# Side-chain changes in a minibinder against a mycobacterial DUF4242 protein

The target is a DUF4242 domain-containing protein from Mycobacteriaceae, possibly a single domain of it: MLTADAPSSCCLAEWYLPDLTDELIDIYVARLVTASAAMRAEGADVHLMLTVAVPGDEVLYGVFDGCDPETVERTCERAGLTPERLSGKVGTRILHASESP

The starting minibinder has 78 residues: SNAEDRPFNDRYLREIIAALREILERMEARRRASGEDLRDFRQLIREFEDALRDRARRPLLASQVAVRGEGKIKFRRQ

The two are predicted to dock like this:
């Protein structure tokens, strides 16, 4: 069946990481990239789309594509980085509200 | 083959824009980011929004998104 309207399925992970430096950002991003690839090798549909580091807030954000927040959470655990907040379905019109898992 | 530089499709652009706007809201709520950092981040969002608006003419490629901001806000594509 051809797609008529693909559902939006992006997760936003947020990590509080004290003293976030360029070196630590590189280390953390490398861990996330490696974990995502390992998950894909096991058949999961998870891709790290981009990261945003905000050193002034001591926060790293990761945006994942792959509709399953549970899989994203496992990917983060594999990277040794448990997010402070993980928001599913970012970019959907959630104004009329599916619940956050 | 997996290393091909691909244009962002509309779904990806909308998801990225939504994620960046959520990040911006969180940055604004914390009130720690400088006015310059917020301006740069808003400009980045505009670049993605422009790509979505103009997608029929020139799709934004993943290779065109670069890390911005020396030491203040780091944006990394994957």
């Amino acid at each position: 069946m051809l797609t008529a309207d693909a559902p939006s399925s992006c997760c936003l992970a947020e990590w509080y990481l004290p003293d976030l430096t360029d070196e630590l950002i590189d280390i953390y991003v490398a861990r996330l990239v490696t974990a995502s690839a390992a998950m894909r090798a096991e058949g999961a549909d998870v891709h790290l789309m981009l990261t945003v580091a905000v050193p002034g807030d001591e926060v790293l954000y990761g945006v994942f594509d792959g509709c399953d927040p549970e899989t994203v959470e496992r990917t983060c655990e594999r990277a040794g980085l448990t997010p402070e907040r993980l928001s599913g379905k970012v970019g959907t019109r959630i104004l009329h509200a599916s619940e956050s898992p | 083959s997996n290393a091909e530089d691909r244009p962002f499709n509309d779904r990806y652009l909308r998801e990225i824009i939504a994620a960046l706007r959520e990040i911006l809201e969180r940055m604004e709520a914390r009130r720690r980011a400088s006015g310059e950092d917020l301006r740069d981040f808003r400009q980045l969002i505009r670049e993605f929004e422009d790509a979505l608006r103009d997608r029929a003419r020139r799709p934004l490629l993943a290779s065109q998104v670069a890390v911005r901001g020396e030491g203040k806000i780091k944006f990394r594509r994957q």

The site centres on the target's β-strands, which present the nonpolar side chains of L12, M49, L50, V52, V54 and V63. A target helix contributes I25 and V29, and the acidic E14, D22, D26, D57 and D65 lie around these surfaces. The starting binder engages the site mainly through its first helix and second strand.

All structures and outcomes here are computed, so designs are judged by predicted interfaces and not by measured affinities. Each design is made from, and compared with, the best one so far, called the incumbent.

## R68I and R77K

With R68I in the binder's first strand and R77K in its second, the modelled interface improves. R68 has no lasting partner, whereas I68 rests against target V54 and forms a backbone hydrogen bond with target A53. The binder shifts, and its Q64 and A66 pair with the backbone of target T51. Position 77 makes little contact before or after. Isoleucine suits both a strand and a nonpolar neighbour, making it the likelier cause, although neither change is tested alone. Both are carried forward.

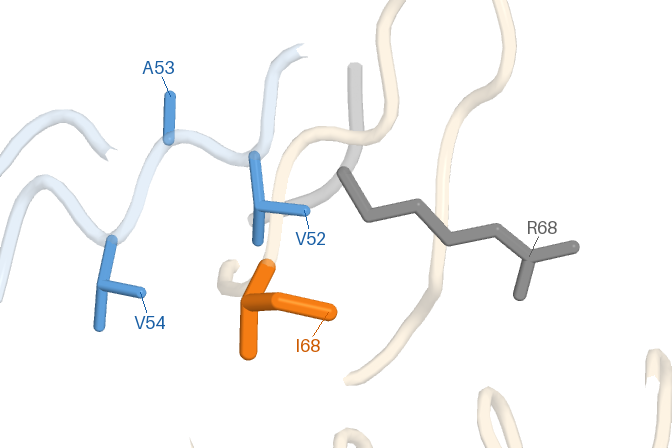
R68I near target V52, A53 and V54, with the old binder laid onto the new pose, the old side chain gray, the new one orange and target residues blue. Here and below, any dashes link polar atoms that lie close in one sampled model; some don't hold up in repeat predictions, and the text doesn't count them.

## I16T and Q64E

Combining I16T in the first helix with Q64E in the first strand gives a design that ranks far worse. Binder I16 lies against target M49, but the smaller, more polar threonine only grazes L50. The pose moves, and binder positions 64 and 66 lose their backbone bonds to target T51. Lost packing and lost strand pairing could both contribute.

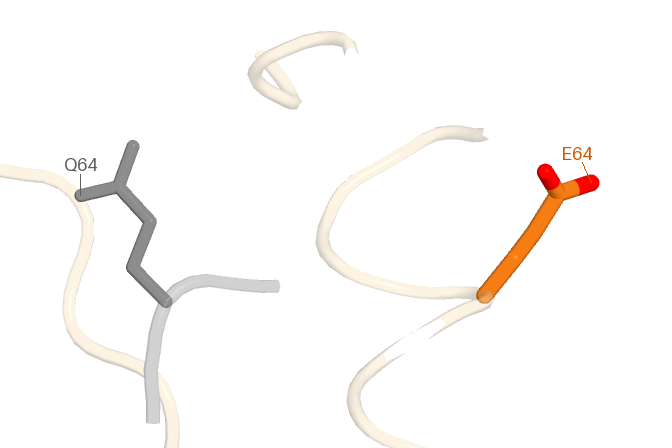
Q64E, with the old binder overlaid on the new pose and no target residue near enough to draw.

## A33R

The predicted effect of A33R, in the loop after the binder's first helix, is negative. Alanine brushes target D57, and arginine, despite its complementary charge, finds no stable partner. Binder V67 also loses its packing against target A53 and P55, which may outweigh the contacts gained elsewhere.

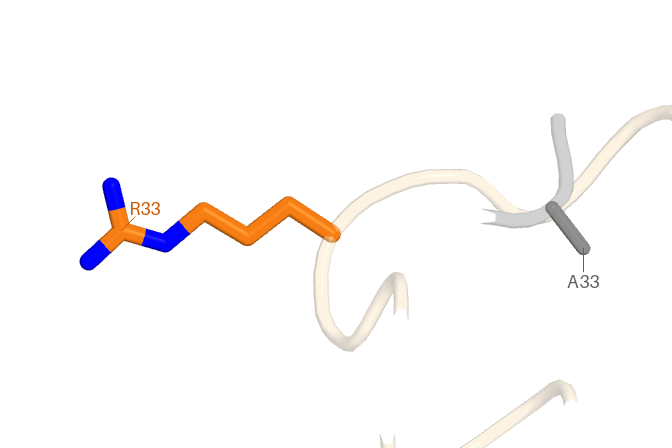
A33R, with the old binder overlaid on the new pose and no target residue within drawing range.

## E22N and I23V

Changing the first helix by E22N and I23V leaves predicted affinity about the same. Both shorter side chains still reach target L12, and V23 keeps Y61, but position 22 lets go of target V90 and position 23 of V52. Binder L44 now meets V52, perhaps compensating. The incumbent stays.

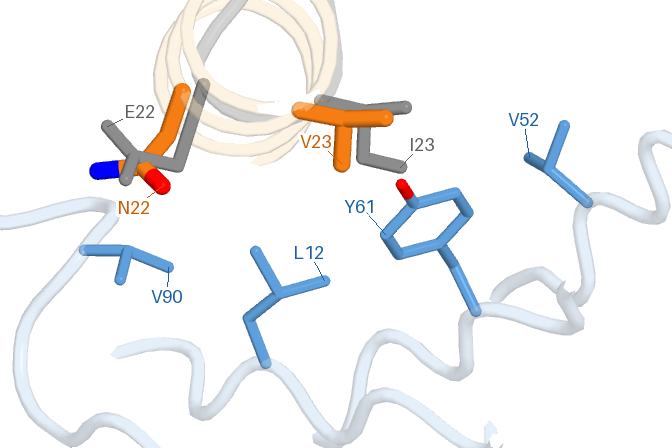
I23V and E22N beside target L12, V52, Y61 and V90.

## M27Y and I68F

The modelled interaction gets much weaker with M27Y in the first helix and I68F in the first strand. Tyrosine keeps methionine's contact with target V54, but F68 loses both V54 and the backbone bond to A53. The binder shifts, and its pairing with target T51 also goes. This suggests that an aromatic ring fits poorly at 68, though M27Y may share the blame.

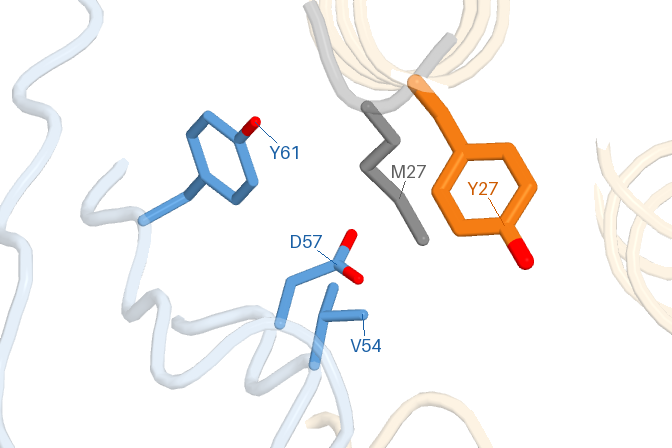
M27Y among target V54, D57 and Y61.

## I16M and V65Q

Predicted affinity is lower when I16M in the first helix accompanies V65Q in the first strand. Binder M16 only skims target M49 and L50, and polar Q65 gives up valine's nonpolar contact with target V29. Again the pose moves and the first strand's bonds to target T51 are lost. Either change could be responsible.

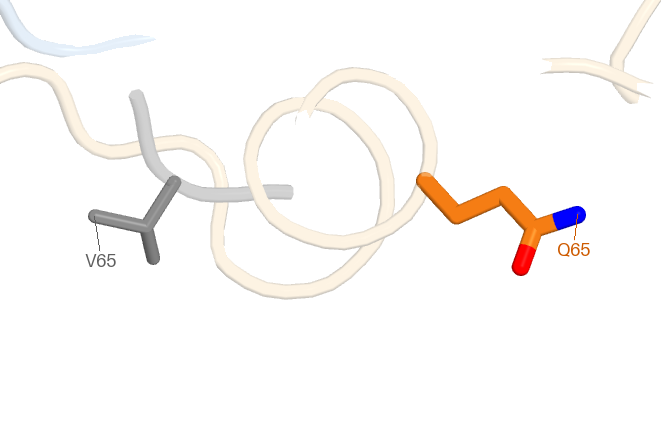
V65Q, with the old binder superposed on the new pose and no target residue close enough to show.

## A33T

The loop change A33T ranks better. Where alanine scarcely reaches target D57, threonine sits against it and forms a hydrogen bond, while binder R30 gains a hydrogen bond to target Y61. A short hydroxyl-bearing side chain seems to suit the distance to this carboxylate better than a long arginine does. A33T joins the incumbent.

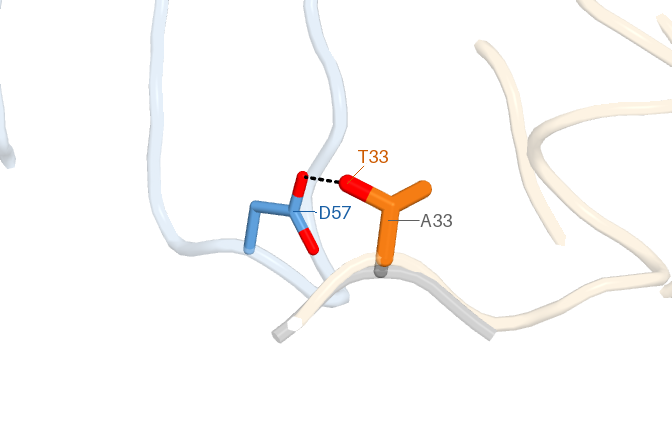
A33T next to target D57.

## F48V

With F48V in the binder's second helix, the modelled interface deteriorates sharply. Phenylalanine reaches target L50, whereas valine makes no persistent contact. Binder I16 picks up L50, evidently without making good the loss. Nonpolar character alone appears insufficient at 48, where the ring's reach or shape probably matters.

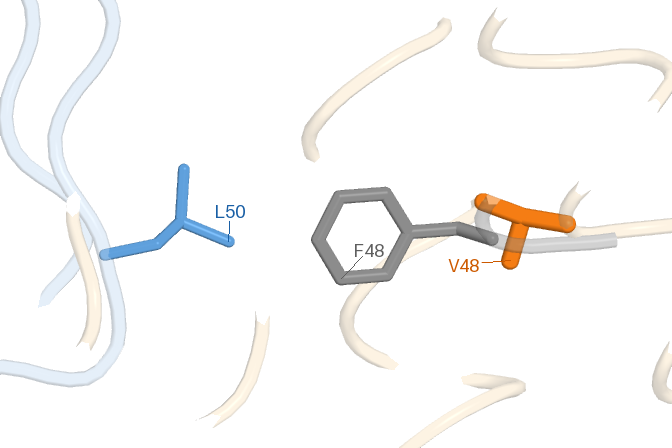
F48V opposite target L50.

## A3G and R26K

Together, A3G near the binder's N-terminus and R26K in its first helix make the modelled interaction weaker. Position 3 does not engage the target in either form. R26 forms a salt bridge with target E14 and a hydrogen bond with S87, and lysine loses both while still lying against L12. Since the charge is unchanged, arginine's broad, hydrogen-bonding guanidinium group is the likely difference, though an effect of A3G is not excluded.

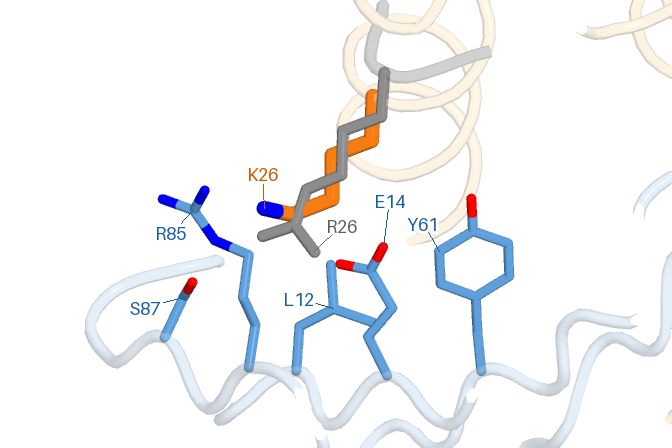
R26K with target L12, E14, Y61, R85 and S87.

## E25S

E25S, in the first helix, has an essentially neutral predicted effect. Neither side chain holds a contact with the target, which is consistent with a tolerant position. The change is not kept.

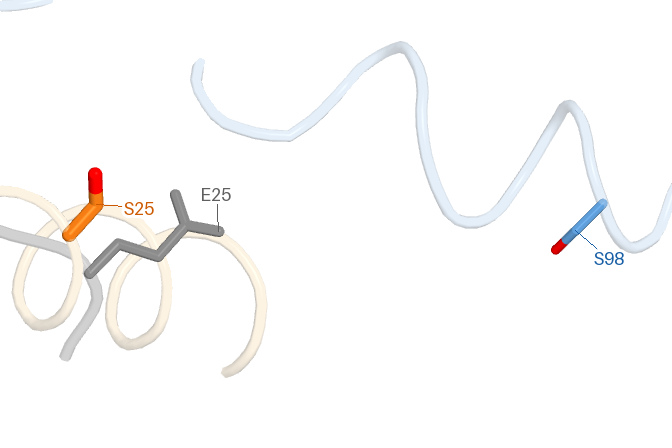
E25S and target S98.

## E25H and Q78L

A design with E25H in the first helix and Q78L at the C-terminus ranks about level with the incumbent. Binder H25 merely brushes target R93. L78 keeps glutamine's contact with target V29 and exchanges A30 for V33, apparently an even trade. Neither change is retained.

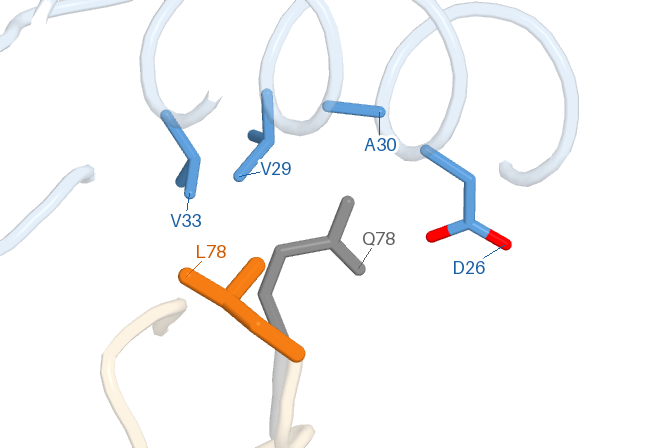
Q78L alongside target D26, V29, A30 and V33.

## I16L

I16L, in the first helix, lowers predicted affinity. Leucine keeps target M49 and adds L50, but the binder moves, separating its F48 from target L50 and its V65 from target V29. A local gain can thus accompany an overall loss. The pose shifts in the threonine and methionine designs too, suggesting that isoleucine's particular shape helps seat the helix.

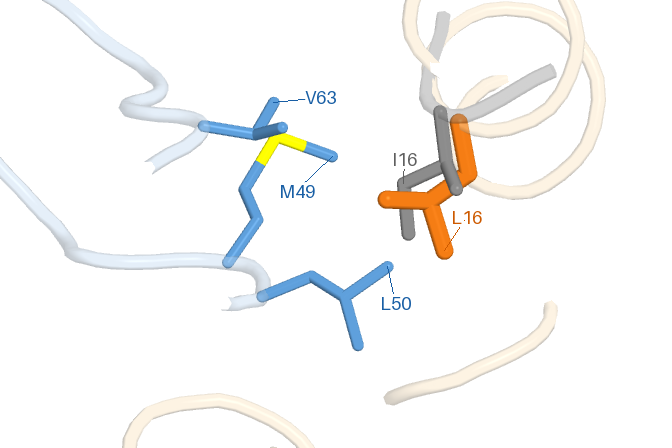
I16L near target M49, L50 and V63.

## A19I and A66I

The modelled interaction is about as strong after A19I in the first helix and A66I in the first strand. Binder I19 adds target C10 and L12 to its contact with V63. Binder I66 preserves its backbone bonds and adds packing with target L50 and V52. Losses elsewhere, including the salt bridge from binder R11 to target D65, may cancel these gains. The incumbent keeps both alanines.

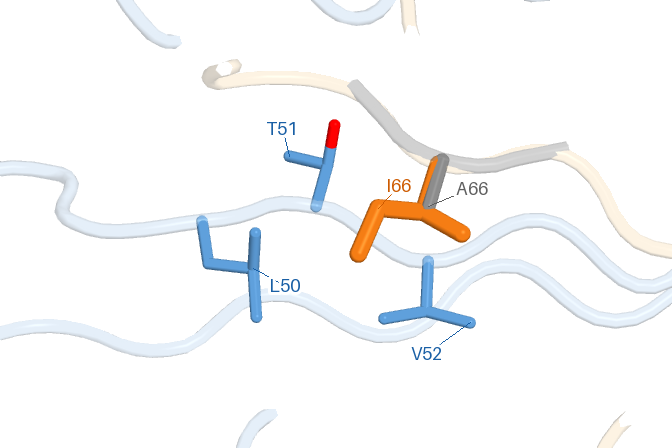
A66I against target L50, T51 and V52.

## F48M and Q78F

Pairing F48M in the second helix with the terminal change Q78F has a negative predicted effect. Methionine, like valine, fails to hold target L50. Binder F78 keeps target V29 and trades A30 for L48 and M49. The earlier results at these positions point to the missing ring at 48, although this design does not isolate it.

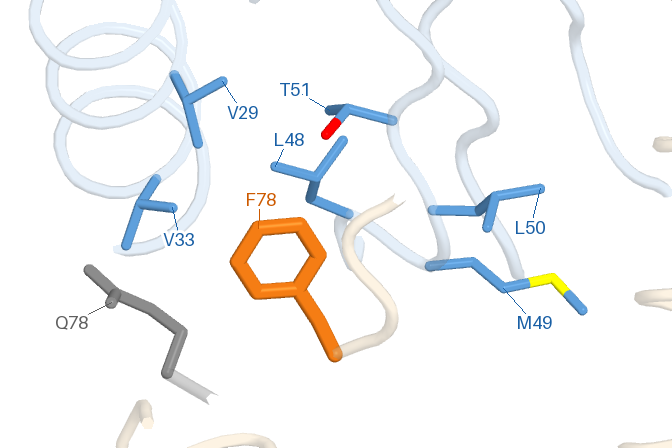
Q78F with target V29, V33, L48, M49, L50 and T51, the old binder overlaid on the new pose.

## A19I and E22F

Predicted affinity is much lower with A19I and E22F, both in the first helix. Each new side chain keeps its old partner and adds target V90. However, the salt bridges from binder R11 to target D65 and from binder R30 to target E14 disappear, and binder R26 leaves target L12. Because A19I is tolerated alongside A66I, the probable cause is F22 or the combined bulk of two residues one helical turn apart.

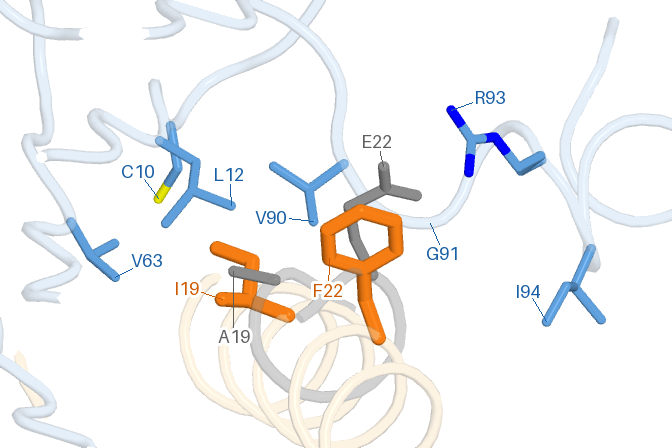
A19I and E22F amid target C10, L12, V63, V90, G91, R93 and I94.

## V67Y

The modelled interface deteriorates with V67Y in the first strand. Valine nestles against target I25, A53 and P55, while tyrosine makes only glancing contact with D26. The pose shifts, and binder F48 and V65 lose their nonpolar partners. The space that accepts valine is probably too small for the ring.

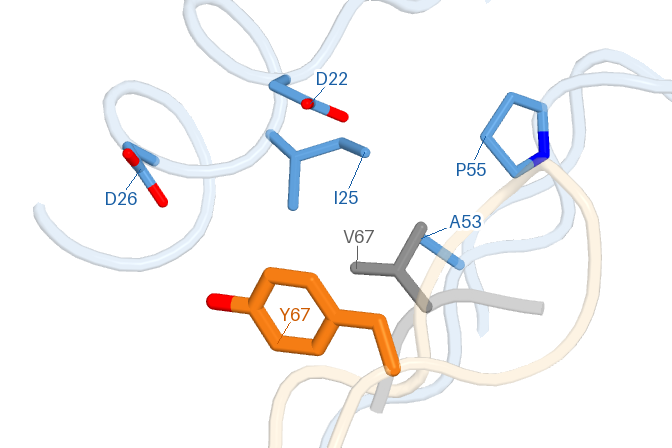
V67Y near target D22, I25, D26, A53 and P55.

## F8Y and Y12E

With F8Y in the N-terminal loop and Y12E in the first helix, the modelled interaction gets stronger. Binder F8 has no settled contact, but Y8 lies against target M49 and hydrogen-bonds to its backbone. Binder E12 maintains contact with M49, although it brings a negative charge close to target D65, and binder I16 gains target L50. The new hydroxyl at 8 is a plausible source of the gain, but the changes are tested only together. Both are kept.

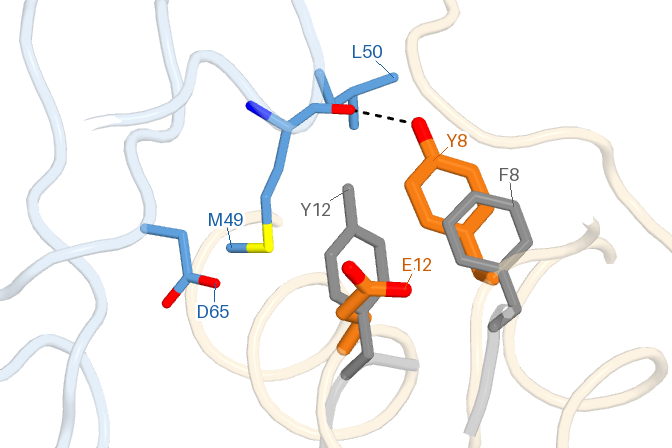
Y12E and F8Y beside target M49, L50 and D65.

## The final design

The best design overall carries F8Y, Y12E, A33T, R68I and R77K. It ranks far better than the start, and its interface is predicted with confidence.

Its sequence is: SNAEDRPYNDRELREIIAALREILERMEARRRTSGEDLRDFRQLIREFEDALRDRARRPLLASQVAVIGEGKIKFRKQ

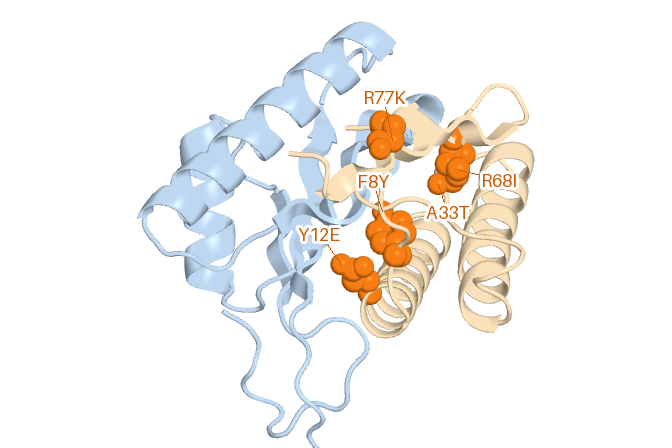
The whole final complex, with the target pale blue, the binder pale orange and the side chains that differ from the start as orange spheres.

## What this target wants from a binder

The predictions favor a binder strand, residues 64 to 68, whose backbone pairs with target T51 and A53. Compact, β-branched nonpolar side chains suit it: binder V65 against target V29, V67 against I25, A53 and P55, and I68 against V54. From the binder's helices, the favored cover for target M49 and L50 is isoleucine at 16 and phenylalanine at 48.

Around this core, the predictions favor polar groups of the right reach. These are binder R26 for target E14 and S87, binder T33 for target D57 and, less certainly, binder Y8 for the backbone of target M49. Binder K74 and R76 also pair with acids on the target helix, though neither is varied.

Binder position 25 appears tolerant, and extra nonpolar bulk at 19, 66 or 78 brings no predicted gain in the combinations tried. Single changes argue against leucine at 16, arginine at 33, valine at 48 and tyrosine at 67. Paired changes cast doubt on phenylalanine at 22 or 68, lysine at 26, methionine at 48, glutamate at 64 and glutamine at 65. In these models, a new contact seldom pays when it disturbs the strand pairing or the packing already in place.